The antibody Fv studied here covers a small patch on a large ribosomal subunit protein bL12 C-terminal domain-containing protein: a short loop and the helical surface on either side of it.

Target, possibly one domain of the full protein: MEGEYFALVCDGVPILVVLTDTGPNLLEAVKVVSRHTGLSLWHSKLLLGDLPATLLDDVTGDRAERLITDLRTVGAAAEIRYR

Starting Fv: VH: EVKLEESGGGLVQPGGSMKLSCAASGFTFSNFEMDWVRQSPEKGLEWVAEILQKSVDYAIHYAESVKGRFTVSRDDSKSSVYLQMNSLRAEDTGIYYCSGVDGPYWGQGTLVTVSA VL: QVVLTQSPGIMSASPGEKVTITCSASSSVDFMYWFQQKPGTSPKLWIYSTSDLISGVPARFRGSGSGTSYSLTISRMEAEDAATYYCQQEDKDTITFGGGTKLEIK

A model of the two together, with the target as the first chain:
């Protein structure tokens, strides 16, 4: 697990989830991204073709944590960033 | 429960216009890419248009057969997607469905008949 | 655009028989979707991302394949499986469907 992703989400500041590494299995990462972003598998693959990629913007910490957790299960890495 | 409900179909003459609506509920509509797909006995299932969500600037793509004649739009505040169809032709006849690409759900469809 | 060719166009199977429906793509694609449609109803997404069954789809269904060759398999046919099955793909912002395979119960 990426240890720092449990860090506090700053209240009132828009948060982003940014993919930094697709891991060993690109198509599996694409499937996770598609499920969480609402993009098709094709559009998700395009998004992951230009890292770092913003996957979610202005979302709750709970939604961000679920996506990061699922990405980790397929060997991908993402982080929370603040705007 | 996820629900998609198309409306606005009916009989129209060639060259006419018609606007279809699709109302969505049971999911966070603004997070999802939305599509229009039509079905006819002659051509089977045929994708018509897609409109992506705000995070990708509402990007729009059309099937070649409808470019310049159809316009897709969405209103996230009403959880709705629309299809404006102009310069209708007999080959546009079919059942029009809206769908969310990541969900298992299509609406029930609305019939569009283009006939002189 | 990618042309999807389904085979067979129509088939019958007795209860308990194994069923295989194929979908051939004119060029390589990364994923295949499968839809089930019964008369008088809209298509329903059945298999997502080549092999992932949609929630509620019976475990007797299986999707597989890669590149240009994909299949939907039913390990043991049941009467409720009679329907038309369509494959679908997206590549280069273009979505295309196969022509369908009508599966009937004997």

The loop runs through G38, L39 and S40. The helix before it presents L27, V30, K31, S34 and T37, and the helix after it presents L41, W42, H43, K45 and L46. Target residues carry no prefix, while antibody residues are marked H: (heavy chain) or L: (light chain) and numbered sequentially along each chain. All structures and effects come from computed models of the interface, not from experiments. Each mutant is built on and compared with the parent, the best design up to that point.

## Mutant 1

With H:N31E + L:D93N, predicted binding is improved. H:N31 only grazes T37, G38 and R63, whereas the longer, negatively charged glutamate forms a salt bridge with R63. L:N93 keeps the aspartate's hydrogen bond to W42 but now rests against H43 instead of hydrogen bonding to it, and H:E33 also loses its bond to H43. The salt bridge is a plausible source of the gain, although neither change is tested alone. This mutant becomes the parent.

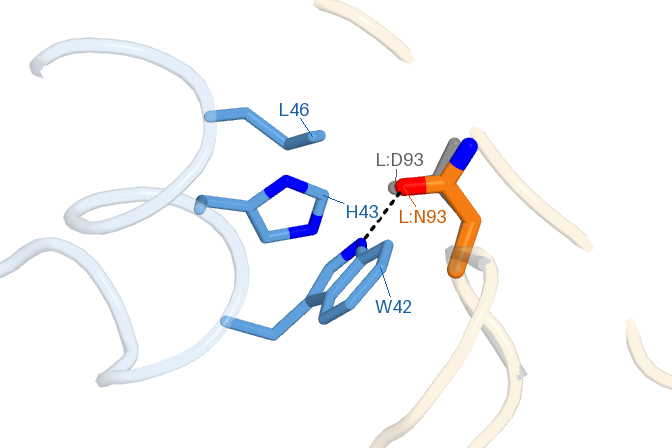
L:D93N near W42, H43 and L46, with the old side chain gray, the new one orange and target residues blue. Only one of the repeated predictions is pictured each time, with dashes for its possible hydrogen bonds; the discussion ignores those that don't recur across predictions.

## Mutant 2

L:Y48R + L:D52T is predicted to be severely damaging, and the complex can no longer be modelled reliably. In the parent, the framework residue L:Y48 hydrogen bonds to S34 and lies against L41, while L:D52 pairs with K31. Removing that acid and adding a positive charge nearby probably suits the lysine poorly.

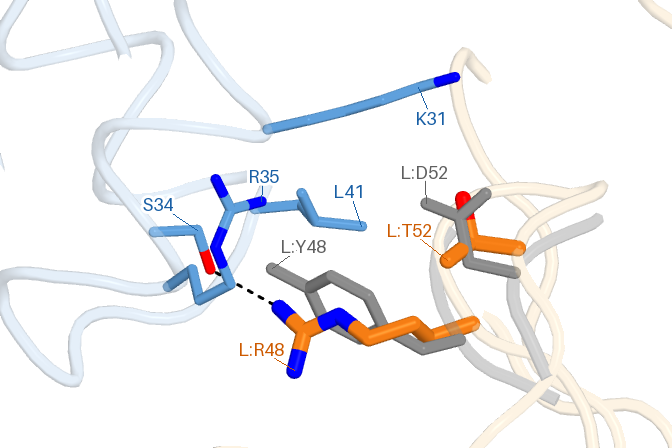
L:Y48R and L:D52T with K31, S34, R35 and L41.

## Mutant 3

H:E31Y + H:D102W is expected to be a much weaker binder. Tyrosine still touches R63 but cannot form a salt bridge. H:D102 lies against S40 and hydrogen bonds to S34 and the L41 backbone, whereas tryptophan contacts only G38. Aromatic bulk appears to be a poor substitute for these polar interactions.

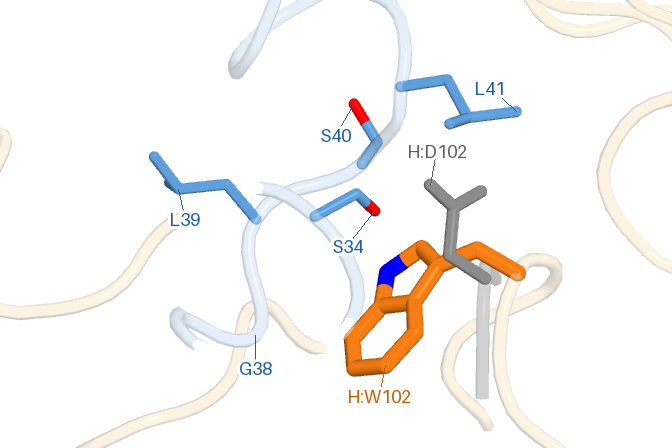
H:D102W beside S34 and the stretch from G38 to L41.

## Mutant 4

Predicted binding is sharply reduced by L:E90L + L:N93Y. Leucine keeps the contact with W42 but lacks the glutamate's hydrogen bonds to S40 and H43. Tyrosine reaches H43 and L46, giving up the asparagine's bond to W42. The added nonpolar contact does not seem to repay the lost hydrogen bonds.

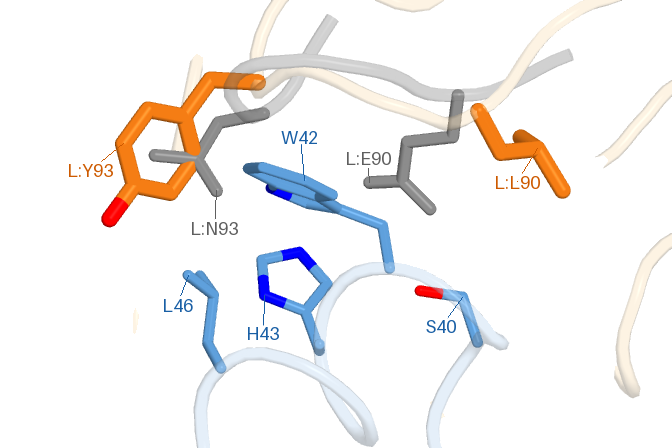
L:E90L and L:N93Y among S40, W42, H43 and L46.

## Mutant 5

H:E31D + L:F31S is predicted to be very damaging and yields no dependable model of the complex. The L:F31 ring normally covers L27, V30, K31 and L41, a largely hydrophobic surface that serine is too small to span. Aspartate keeps the charge at H:31, but its shorter reach may make pairing with R63 harder.

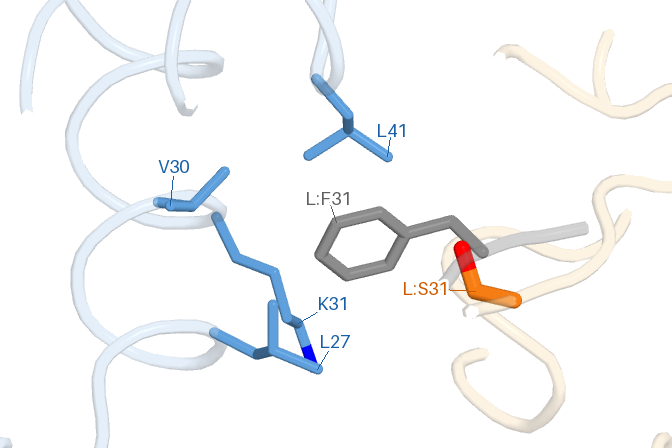
L:F31S laid onto the parent's pose, with L27, V30, K31 and L41.

## Mutant 6

For H:F32D + H:E50Y, predicted binding is greatly reduced. H:F32 sits against G38, where the lack of a side chain lets a ring approach the backbone, and aspartate hardly reaches it. H:Y50 preserves both the hydrogen bond and the packing with H43. Elsewhere, the H:D102 bond to S34 and the L:N93 contact with H43 disappear. Losing the ring may matter, but the larger, uncharged tyrosine could also contribute.

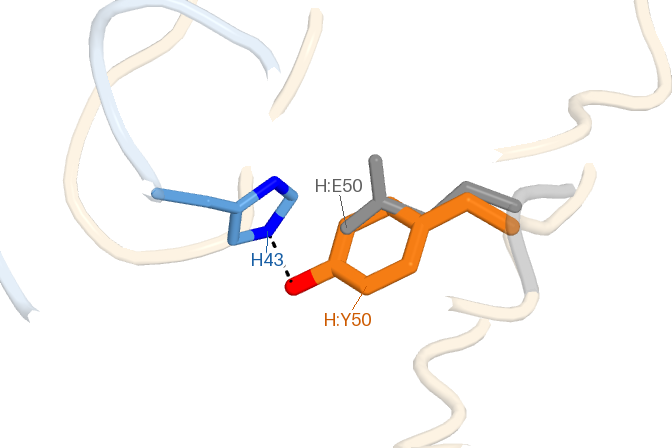
H:E50Y next to H43.

## Mutant 7

A far weaker binder is expected from H:D102Y + L:F31M, which cannot be placed on the target with confidence. Tyrosine replaces the compact acid that bonds to S34 and the L41 backbone. Methionine is hydrophobic, but may not cover the L27, V30, K31 and L41 surface as a flat ring does.

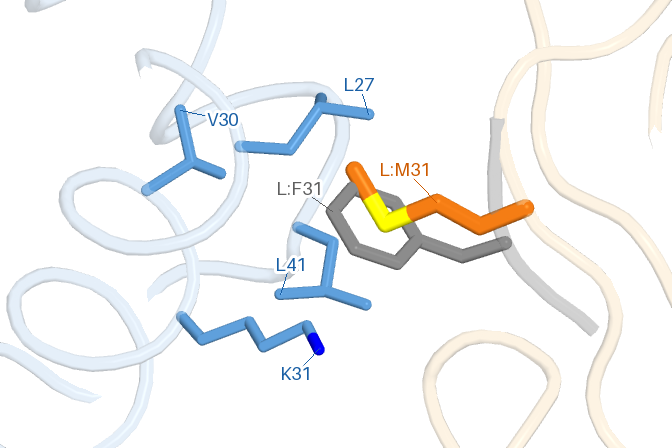
L:F31M facing L27, V30, K31 and L41.

## Mutant 8

H:E33L + L:F31N + L:E90D is predicted to be highly damaging, leaving the binding arrangement uncertain. In the parent, H:E33 hydrogen bonds to the side chain and backbone of S40, which a leucine side chain cannot do. Asparagine puts a polar group in place of the L:F31 ring, and aspartate shortens the side chain that reaches S40 and H43. Any of these could be responsible.

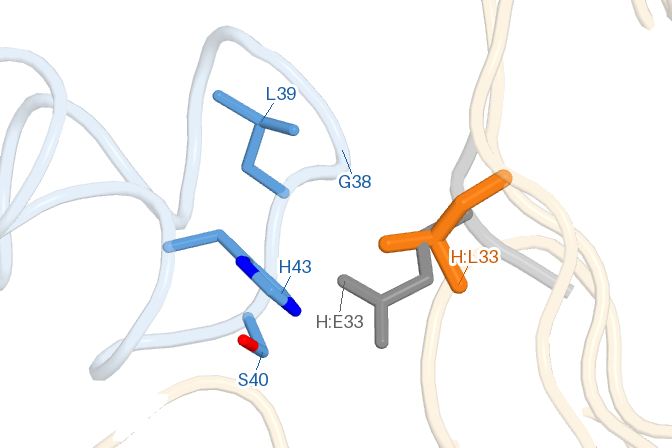
H:E33L laid onto the parent's pose, with G38, L39, S40 and H43.

## Mutant 9

L:Y33L + L:D52W leaves predicted binding much reduced, again without a trustworthy pose. L:Y33 lies against L41 and hydrogen bonds to its backbone, a polar role that leucine cannot fill. Tryptophan removes the charge opposite K31, as threonine does in mutant 2, which suggests that this salt bridge is useful.

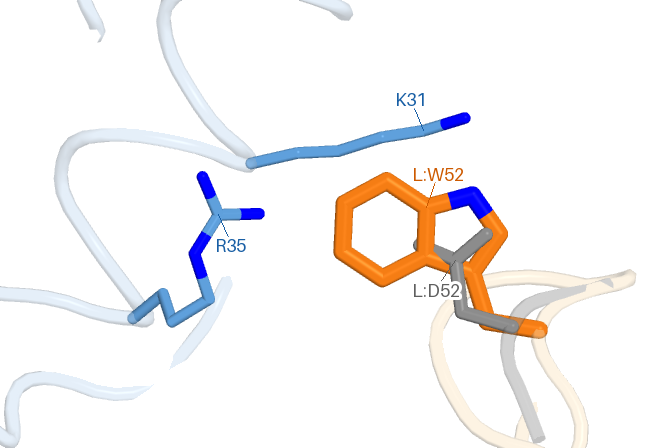
L:D52W near K31 and R35.

## Mutant 10

L:S49Y + L:D91G is expected to be a weaker binder. Tyrosine adds contact with L41 to the existing one with K31, while glycine, like the aspartate, only brushes W42. L:F31 gains W42 and K45 but loses V30, L:D30 leaves L27, and H:D102 loses its bond to S34. The larger ring may crowd its neighbours, or glycine may loosen CDR-L3.

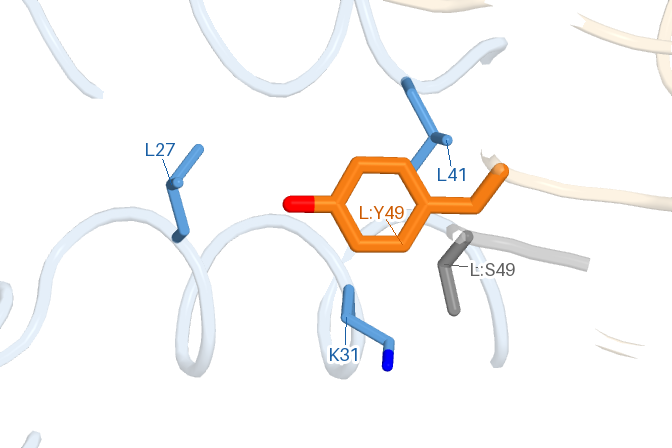
L:S49Y with L27, K31 and L41.

## Mutant 11

L:I54A + L:D91S is predicted to be advantageous. Neither residue at L:54 makes lasting contact with the target, but L:S91 settles against W42, which the aspartate scarcely reaches. A small neutral side chain may sit more comfortably by the indole ring than a charged one.

H:Q53 also gains a hydrogen bond to the G38 backbone. The H:D102 bond to S34 and the L:N93 contact with H43 are lost, so neither appears essential. This mutant is the new parent.

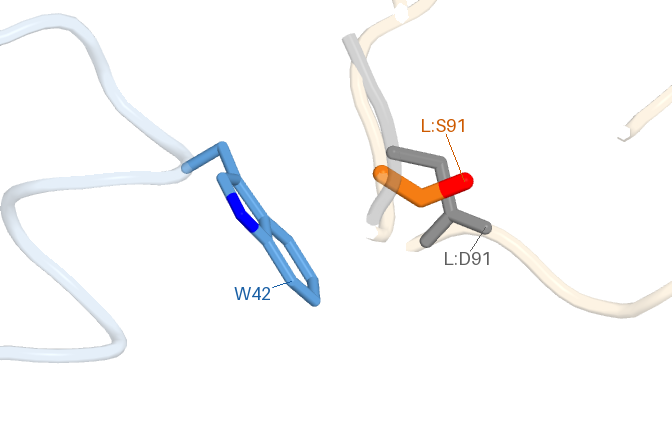
L:D91S beside W42.

## Mutant 12

With H:F32Y + L:E90H, predicted binding is essentially unchanged. Tyrosine covers G38 as phenylalanine does. Histidine stays against W42 without the glutamate's bonds to S40 and H43. H:Q53 loses its bond to G38, while H:E33 gains packing with L39, S40 and H43, so gains and losses may cancel. The pair is not carried forward.

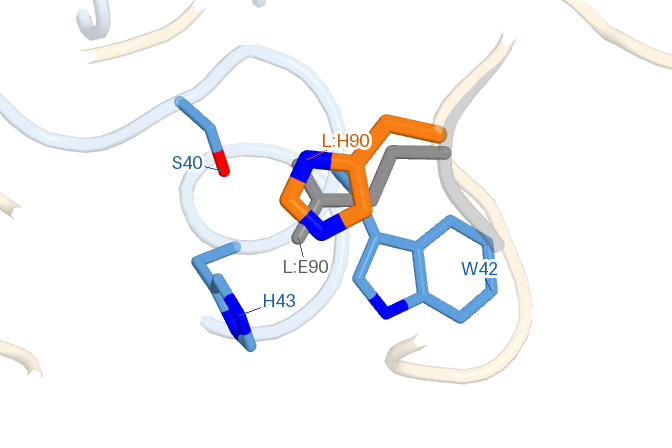
L:E90H with S40, W42 and H43.

## Mutant 13

Predicted binding is reduced for H:F32Y + H:L52P. H:Y32 again lies on G38, but proline gives up the leucine's contact with H43. H:E33 and H:Y58 form new hydrogen bonds to H43, while the bonds from L:E90 to H43 and H:Q53 to G38 vanish. Because H:F32Y appears tolerated in mutant 12, proline is the likelier cause, perhaps by reshaping CDR-H2.

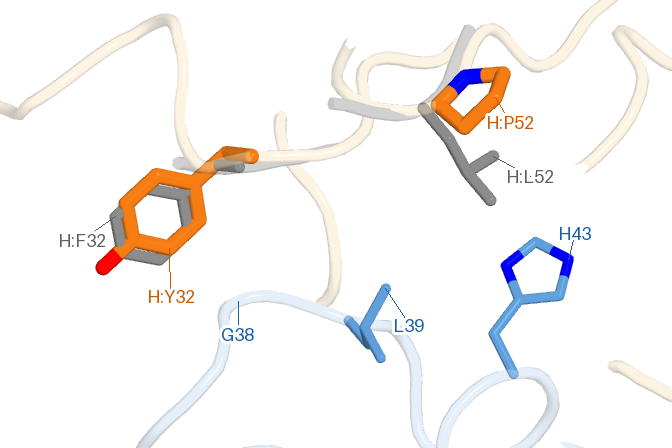
H:F32Y and H:L52P near G38, L39 and H43.

## Mutant 14

H:P104K + L:E90H + L:I95R is expected to be a stronger binder. This time L:H90 hydrogen bonds to S40 while lying against W42, although the glutamate's bond to H43 is still lost. H:E33 again gains packing with L39, S40 and H43, and H:V101 moves off S40.

L:R95 only skims S40, and H:104 has no stable target contact before or after. The contacts therefore do not fully explain the gain, and these two changes may act indirectly. All three pass into the new parent.

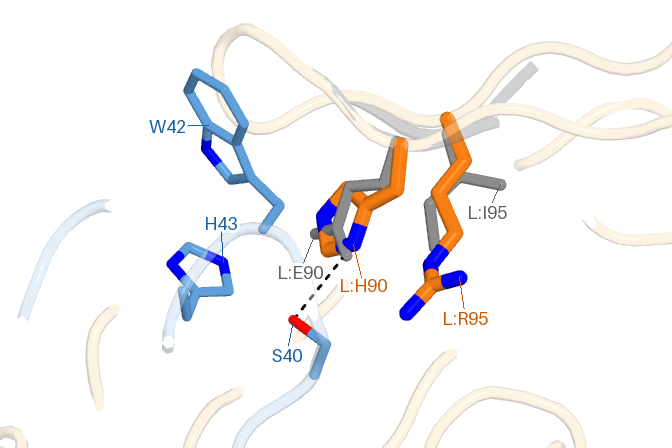
L:E90H and L:I95R with S40, W42 and H43.

## Mutant 15

H:E33S + L:F31L + L:Y48L is predicted to be strongly damaging. Serine loses the glutamate's bonds to S40 and its packing along the loop and H43, merely grazing G38. L:L31 retains K31 and L41 but not L27 or V30, and L:L48 loses steady contact altogether. The backbone bonds made by H:Q53 and H:D102 also go. The smaller side chains seem to leave the surface underfilled.

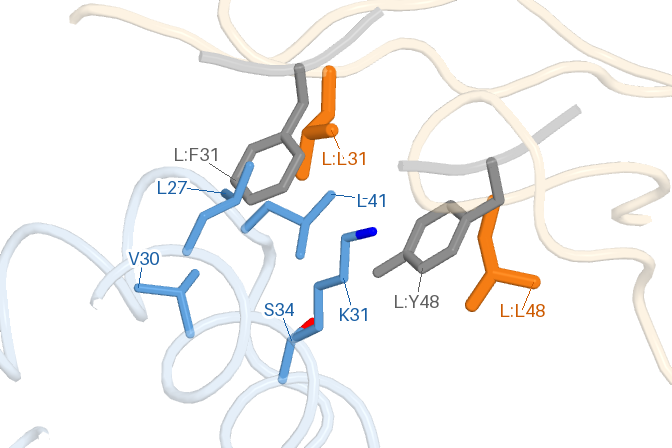
L:F31L and L:Y48L facing L27, V30, K31, S34 and L41.

## Mutant 16

Under L:K92Y + L:N93S + L:R95Y, predicted binding is heavily reduced. L:Y92 packs against W42 more than the lysine does, but serine at L:93 loses the hydrogen bond to it. L:Y95 remains marginal at S40, and H:E33 loses contact with L39 and H43. As in mutant 4, extra aromatic contact apparently fails to offset the loss of the W42 bond.

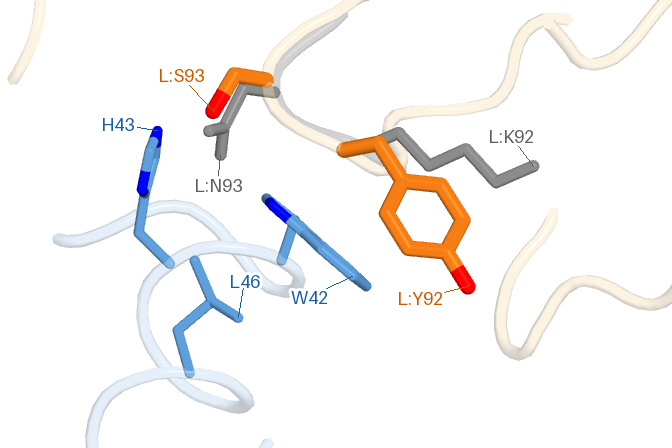
L:K92Y and L:N93S near W42, H43 and L46.

## Mutant 17

H:E33M + H:V56M + L:Y33W is expected to be a considerably weaker binder. Packing is largely preserved: H:M33 lies on L39, S40 and H43, H:M56 on L39, and L:W33 on L41. However, methionine lacks the glutamate's hydrogen bonds to S40, and H:Q53 switches its backbone bond from G38 to T37. Filling the space at H:33 is probably not enough, though the other changes may share the cost.

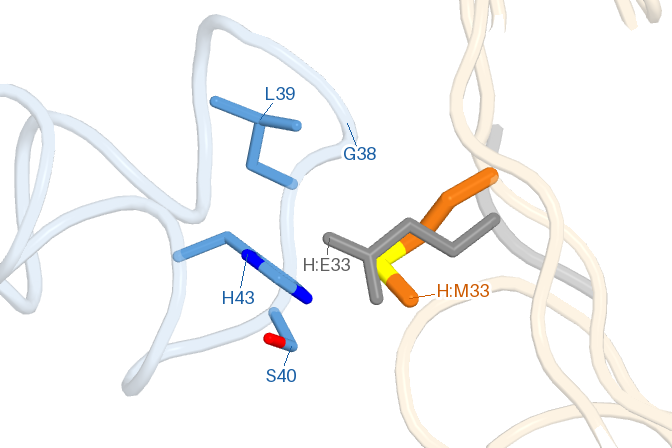
H:E33M with G38, L39, S40 and H43.

## The resulting design and what the predictions favor

Mutant 14 is the best design overall, with a confidently modelled interface and predicted binding greatly improved over the start. It carries H:N31E + H:P104K + L:I54A + L:E90H + L:D91S + L:D93N + L:I95R.

Final Fv: VH: EVKLEESGGGLVQPGGSMKLSCAASGFTFSEFEMDWVRQSPEKGLEWVAEILQKSVDYAIHYAESVKGRFTVSRDDSKSSVYLQMNSLRAEDTGIYYCSGVDGKYWGQGTLVTVSA VL: QVVLTQSPGIMSASPGEKVTITCSASSSVDFMYWFQQKPGTSPKLWIYSTSDLASGVPARFRGSGSGTSYSLTISRMEAEDAATYYCQQHSKNTRTFGGGTKLEIK

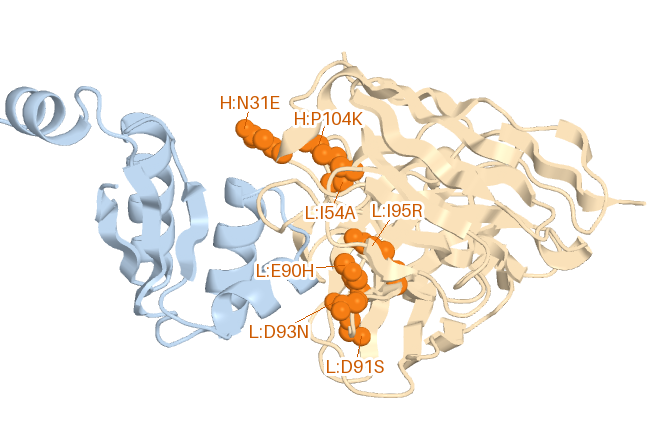
The final complex, with the target pale blue, the binder pale orange and side chains that differ from the start as orange spheres.

Because every mutant combines changes, preferences at single positions remain inferences. Around the target's loop, the predictions favor hydrogen-bonding side chains: glutamate at H:33 and histidine or glutamate at L:90 for S40, and aspartate at H:102 for the L41 backbone. G38 suits a ring at H:32, and H43 is met by H:E50 and H:L52. Beside W42, the favored combination is serine at L:91 with a hydrogen-bonding asparagine at L:93.

The surface formed by L27, V30, K31 and L41 favors phenylalanine at L:31, with tyrosines at L:33 and L:48 completing the cover of L41. The surrounding positive charges suit acids: H:E31 for R63, L:D52 for K31 and L:D30 for K45.

The predictions argue against shrinking the rings over L41, removing the acids that face K31 and R63, placing proline at H:52, and trading hydrogen bonds to S40, L41 or W42 for hydrophobic bulk.